The target is a cupin domain-containing protein from Actinomycetes.

Target sequence: MTNNAAPTVRKFDTAHSDRTTQLPDHRIRITPAVEATEGGPLSAYGATFGQGERAKLPAPYEEVWVIVRGLLRLNWNGDSLTVGAGEYLHVPRNSPGEVEALEETTLVCVSVPAH

Starting binder sequence: SKKIEKRKKKIYKKLAKKLKKIAKKMKKEGKSDDEILAELKKEFIKFIDKHMKLKASEISDKDLDAAVLFFLYGYKYGSIAGLIFEIIVLRNIR

In silico complex, binder last:
């Protein structure tokens, strides 16, 4: 019998699974991949923002957002920048500001601690 | 299914209204965020046992703490942490 404690590599679709859920009253969809119930230190999930959607940044976790397609504008304290496909954001815990999807945007998010 | 979703949304809205009232009152009293989170946790535990598919005793303290913290961030900042809290609750209401 094989050692059933062996790690297993898994592949996920960024935008589509049977667990994809749209946030209430928003055109923002979350596709869970790695979740806190697995007992590891991080979460990973896909997110899709409909064009024009906004999201406030302050959160009790630190994240990396890797843009797969689309374009986000990040605004904070009067400053702004854009992030498109092949680029990524580091979003520290309690970061001020918000993002706006300038076009439909799909990204992968990795969060610490797991949630 | 439309009626079920509307019922669950009403139940959630009552929870959210109560939690917001607690947070507002305790902030006005000068209580710390830690003290506020502890009180929100007590109220959320009652709600879980009354309305949700699982019992609060089946959820770790760490996960309960995280849940109420997500709610508080949604309340204070309008961040998507609060929307994530709402989805999790709605999916688990009986």
């Amino acid at each position: 019998m094989t050692n059933n404690a062996a790690p297993t590599v898994r592949k996920f679709d960024t935008a589509h699974s049977d667990r994809t859920t749209q946030l209430p009253d928003h055109r923002i969809r979350i596709t869970p991949a790695v979740e806190a119930t697995e007992g590891g230190p991080l979460s990973a999930y896909g997110a899709t923002f409909g064009q024009g959607e906004r999201a406030k940044l302050p959160a009790p976790y630190e994240e990396v957002w890797v843009i797969v397609r689309g374009l986000l504008r990040l605004n904070w304290n009067g400053d702004s920048l854009t992030v498109g496909a092949g680029e990524y954001l580091h979003v520290p815990r309690n970061s001020p500001g918000e993002v706006e999807a300038l076009e439909e945007t799909t990204l992968v998010c990795v969060s610490v601690p797991a949630h | 299914s439309k009626k079920i979703e509307k019922r669950k949304k009403k139940i959630y809205k009552k929870l959210a209204k109560k939690l917001k009232k607690i947070a507002k009152k305790m902030k006005k009293e000068g209580k710390s965020d830690d003290e506020i989170l502890a009180e929100l946790k007590k109220e959320f535990i009652k709600f879980i046992d009354k309305h949700m598919k699982l019992k609060a005793s089946e959820i770790s303290d760490k996960d309960l703490d995280a849940a109420v913290l997500f709610f508080l961030y949604g309340y204070k900042y309008g961040s998507i942490a609060g929307l994530i809290f709402e989805i999790i609750v709605l999916r688990n209401i009986r």

Every structure described here, and every gain, loss or lack of change, is a computational estimate rather than a measurement.

What does I87A do in the binder's fourth helix? It is predicted to improve binding. The isoleucine rests against the target's T21, L23 and P24, whereas the alanine meets target I30, so a smaller side chain may let the helix settle differently. This mutant becomes the reference, the best design so far, on which further mutations are made.

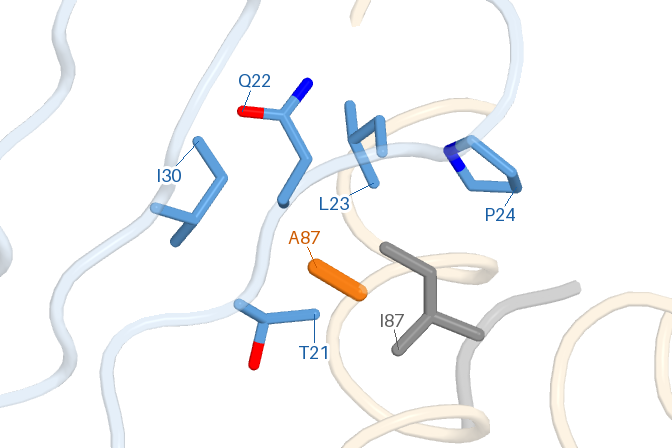
I87A beside target T21, Q22, L23, P24 and I30, with the old side chain gray, the new one orange and target residues blue. These views use one predicted model apiece and draw its polar contacts as dashes; a bond that most other predictions lack is treated as absent in the text.

How does L69F, in the binder's third helix, fare? It is predicted to bind far more weakly, and the reference stands. The leucine lies against target P60. A rigid ring may fit poorly there, but the mutant cannot be placed reliably on the target, leaving the cause uncertain.

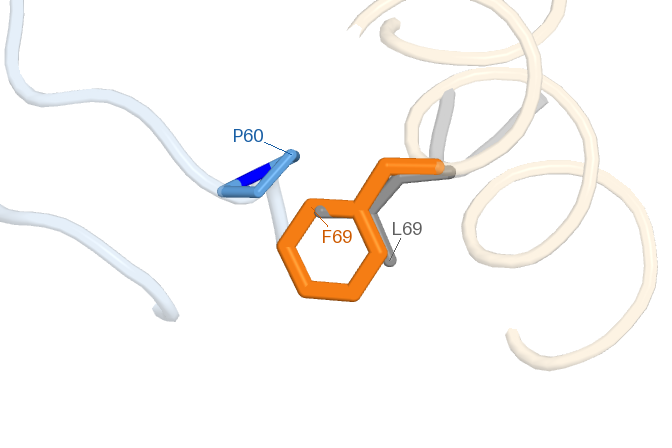
L69F with target P60.

Does D63V, also in helix 3, change anything? The score is essentially unchanged, so the aspartate stays. Either side chain only grazes target A36, which may be why removing the charge matters little.

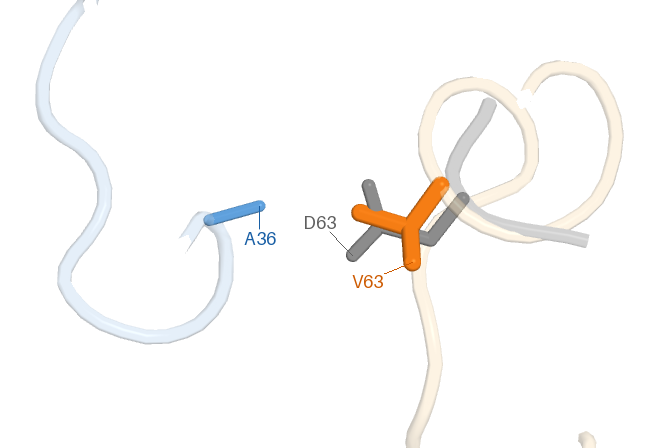
D63V with target A36.

What happens when Y77F in helix 3 is paired with I80K in helix 4? Predicted binding holds level, and neither is kept. Both rings at binder position 77 contact target P58. In the reference, binder I80 sits against the target's F49, A55 and W65. The lysine instead touches target L57 and W65, hydrogen-bonds to Y61 and forms a salt bridge with E63, while keeping the backbone hydrogen bond to target K56. New polar contacts may offset lost packing, though the two mutations are not separated.

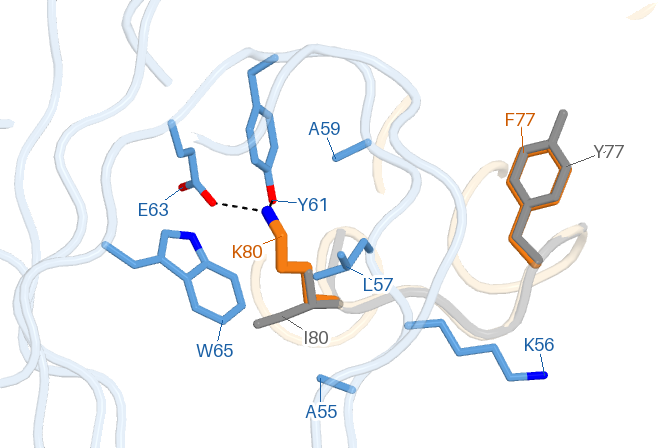
I80K and Y77F with target A55, K56, L57, A59, Y61, E63 and W65.

What is the effect of F70N in helix 3? It is predicted to boost binding greatly. The phenylalanine leans on the target's P60, Y61 and H115; the asparagine still touches Y61 and hydrogen-bonds to both Y61 and H115. A small amide plausibly suits these polar ring groups better than a bulky hydrocarbon does. Binder D63, A66 and I84 also gain contacts with target A36, H115 and I30, respectively. The reference now carries I87A and F70N.

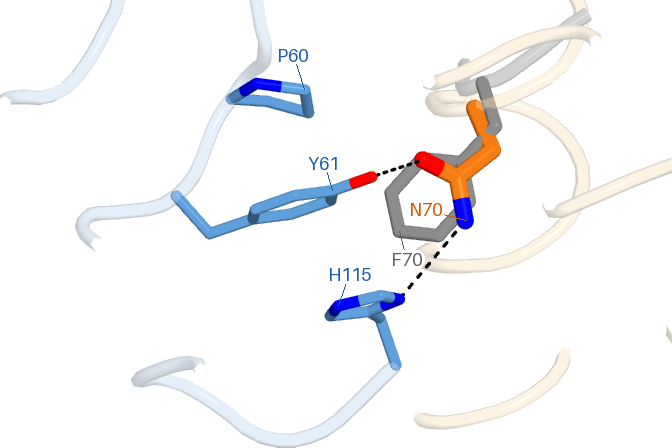
F70N with target P60, Y61 and H115.

How does L90S in helix 4 compare? It is inferior by the score and is dropped. The leucine covers target T21 and P24, while the short, polar serine makes no lasting contact, suggesting that this patch rewards nonpolar reach.

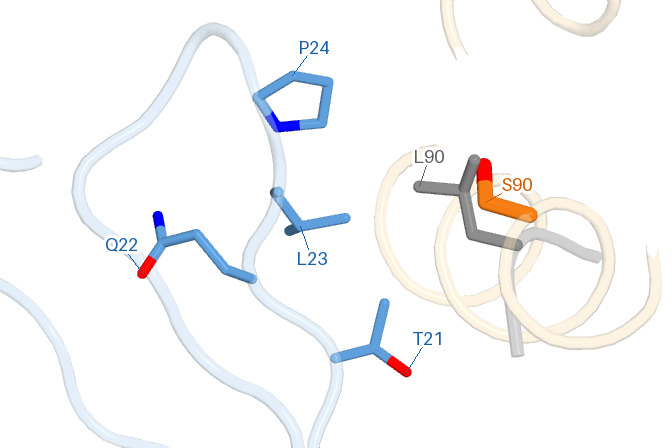
L90S with target T21, Q22, L23 and P24.

What follows from Y73Q in helix 3? The mutation is predicted to impair binding severely, so the tyrosine stays. Like the tyrosine, the glutamine lies along target P58, A59 and P60 and hydrogen-bonds to N94, but it loses the packing against N94. Binder N70 also loses its hydrogen bond to target H115, although binder A81 gains contact with target A59. The broad ring probably braces this region in a way a flexible chain cannot.

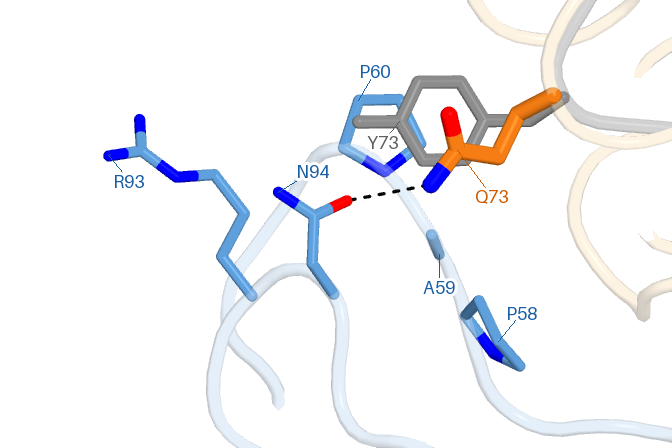
Y73Q with target P58, A59, P60, R93 and N94.

Where do Y77D in helix 3 and I84A in helix 4 together leave the design? It is far inferior by the score, and both are discarded. The aspartate gives up target P58 and only brushes K56. The alanine keeps the isoleucine's contact with target Y45 but loses I30. Binder G78 and A81 gain contacts, while binder D63, A66 and L69 lose theirs along helix 3. This mutant alone cannot apportion the blame.

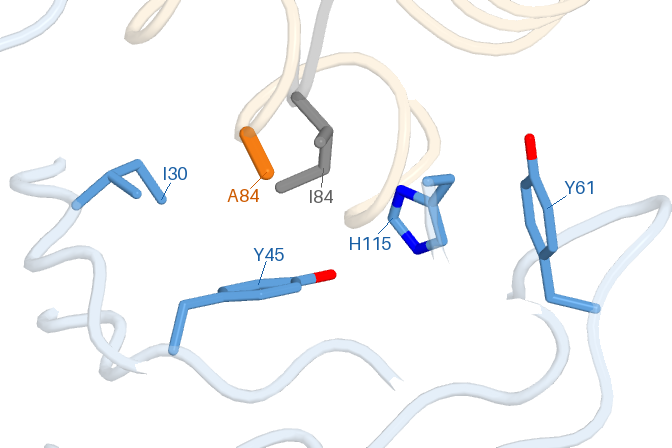
I84A with target I30, Y45, Y61 and H115.

What does Y77D do by itself? It is predicted to diminish binding sharply, and the reference is unchanged. Contact with target P58 again disappears, and the binder's loop residue S79 loses both its packing against target K56 and its hydrogen bond to the P58 backbone. New contacts, including a backbone hydrogen bond from binder G78 to target K56, apparently do not compensate. Since the mutant containing Y77F holds level, the ring likely matters more than its hydroxyl.

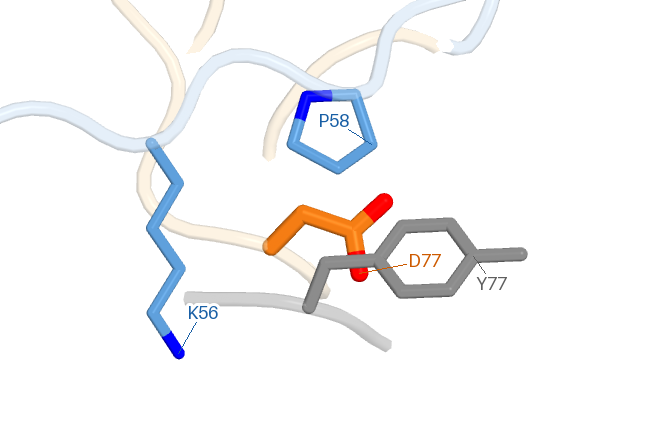
Y77D with target K56 and P58.

How does helix 4 respond to I80E? Predicted binding is about the same, and the isoleucine is retained. The glutamate trades target F49 and A55 for Y61 and W65, hydrogen-bonding to Y61 but approaching the like charge of target E63. The backbone bond to target K56 persists, while binder N70 loses its hold on target Y61. Gains and losses may roughly cancel.

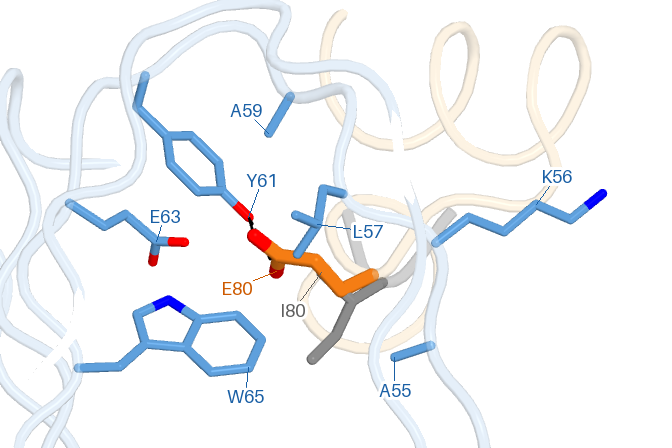
I80E with target A55, K56, L57, A59, Y61, E63 and W65.

What comes of D63L in helix 3? This mutant is predicted to bind much more weakly and is set aside. The aspartate touches target A36 in the reference, but no dependable bound arrangement emerges with leucine, so contacts cannot explain the result. Charge loss alone seems an unlikely cause, given the earlier neutral result with valine.

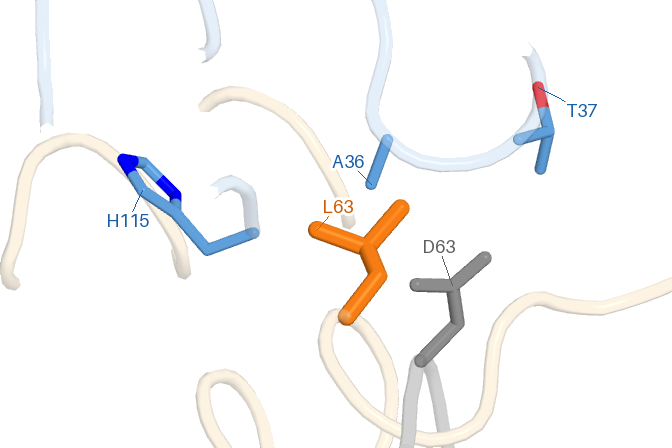
D63L, laid onto the reference's pose, with target A36, T37 and H115.

What about N92I, near the end of helix 4? It is predicted to impair binding, so the asparagine remains. That residue only skims target R19, and the isoleucine finds no stable partner. Binder I84 loses contact with target I30, hinting at an indirect effect, but the local contacts explain little.

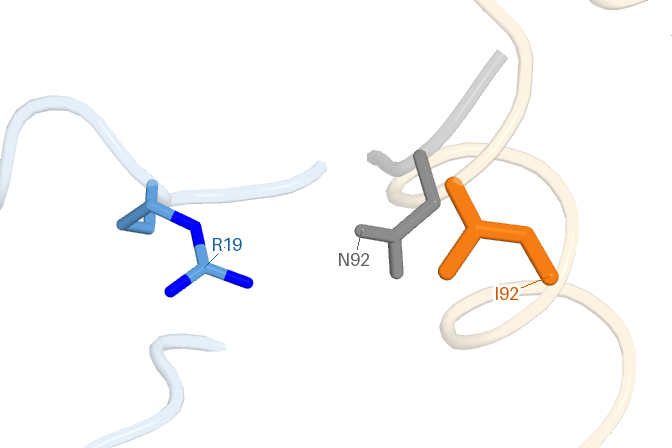
N92I with target R19.

How does L69E in helix 3 compare with the reference? The two are comparable by the score, and the leucine is kept. The glutamate still rests on target P60, presumably through its methylene groups. Taken with L69F, this suggests that shape matters more here than charge.

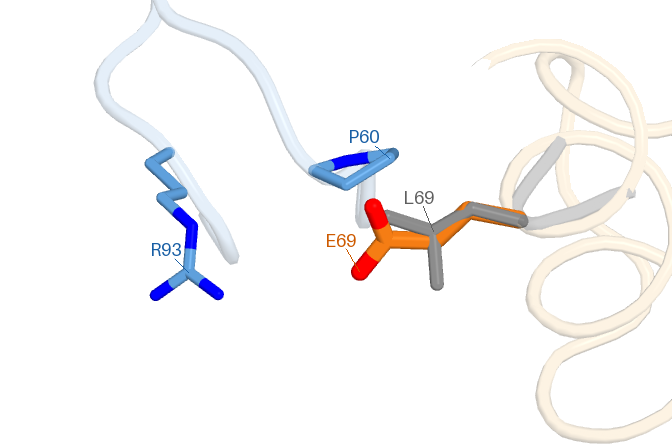
L69E with target P60 and R93.

Does I80V in helix 4 shift the prediction? Hardly at all, and it is not carried forward. The valine keeps target A55 and the backbone bond to K56, and exchanges F49 for W65; binder N70 stops packing against target Y61. That backbone bond survives every substitution tried at binder position 80, which may explain the site's tolerance.

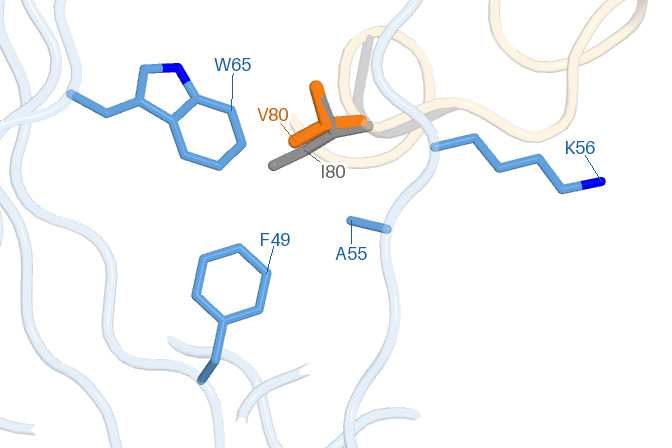
I80V with target F49, A55, K56 and W65.

What results from L83F in helix 4? Predicted binding is little changed, and the leucine stays. The phenylalanine preserves contacts with target L23 and H26 and adds I28 and A55, but binder I80 loses its own contact with A55. The larger ring may merely redistribute the packing.

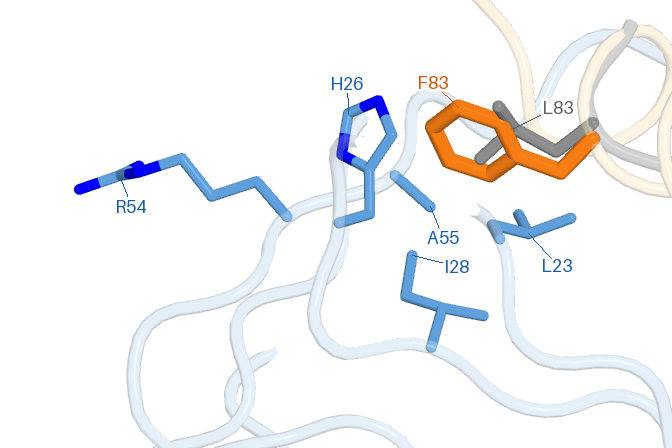
L83F with target L23, H26, I28, R54 and A55.

What happens when D63V in helix 3 is combined with I88Y in helix 4? The mutant is predicted to bind more tightly and becomes the reference. The valine contacts target T37 as well as A36, where the aspartate meets only A36. Binder I88 has just a glancing contact with target H115, and the tyrosine has no persistent one. The valine's added packing could help, but D63V alone is neutral before F70N is present, and I88Y is never tried alone, so neither can take the credit.

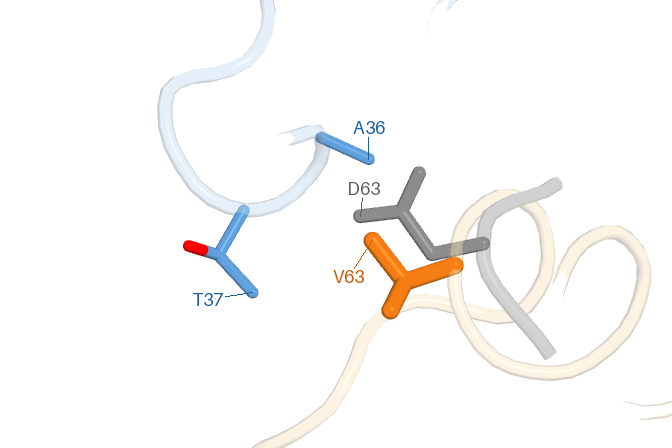
D63V with target A36 and T37.

The best design overall carries D63V, F70N, I87A and I88Y. It is far superior to the start by the score, and its interface is predicted with confidence.

Final binder sequence: SKKIEKRKKKIYKKLAKKLKKIAKKMKKEGKSDDEILAELKKEFIKFIDKHMKLKASEISDKVLDAAVLNFLYGYKYGSIAGLIFEAYVLRNIR

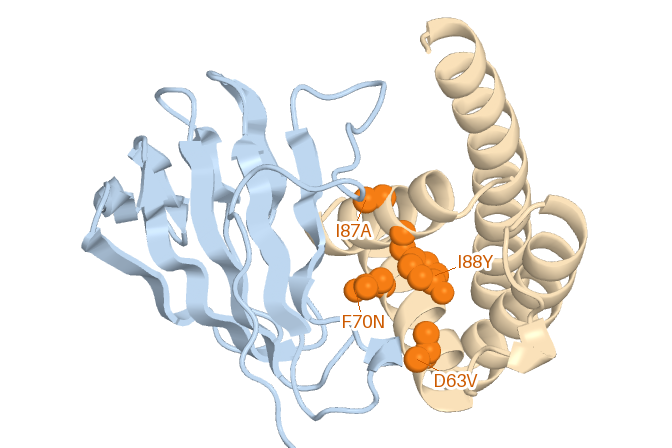
The whole final complex, with the target pale blue, the binder pale orange and side chains that differ from the start as orange spheres.

Against this target, the predictions favor a binder whose third helix covers the target's stretch from P58 to Y61. That means aromatic rings at binder positions 73 and 77, against the proline-rich surface, and a small hydrogen-bonding amide at 70, facing target Y61 and H115. Binder position 69 accepts leucine or glutamate, and 63 accepts aspartate or valine, with valine accompanied by Y88 in the best design.

In helix 4, the predictions favor a small alanine at 87, near target I30, and a leucine at 90, over target T21 and P24. Binder position 80 holds target K56 through its backbone and tolerates varied side chains, while 83 takes leucine or phenylalanine. The changes to avoid in the binder are glutamine at 73, aspartate at 77, phenylalanine at 69 or 70 and leucine at 63, with smaller predicted penalties for serine at 90 and isoleucine at 92.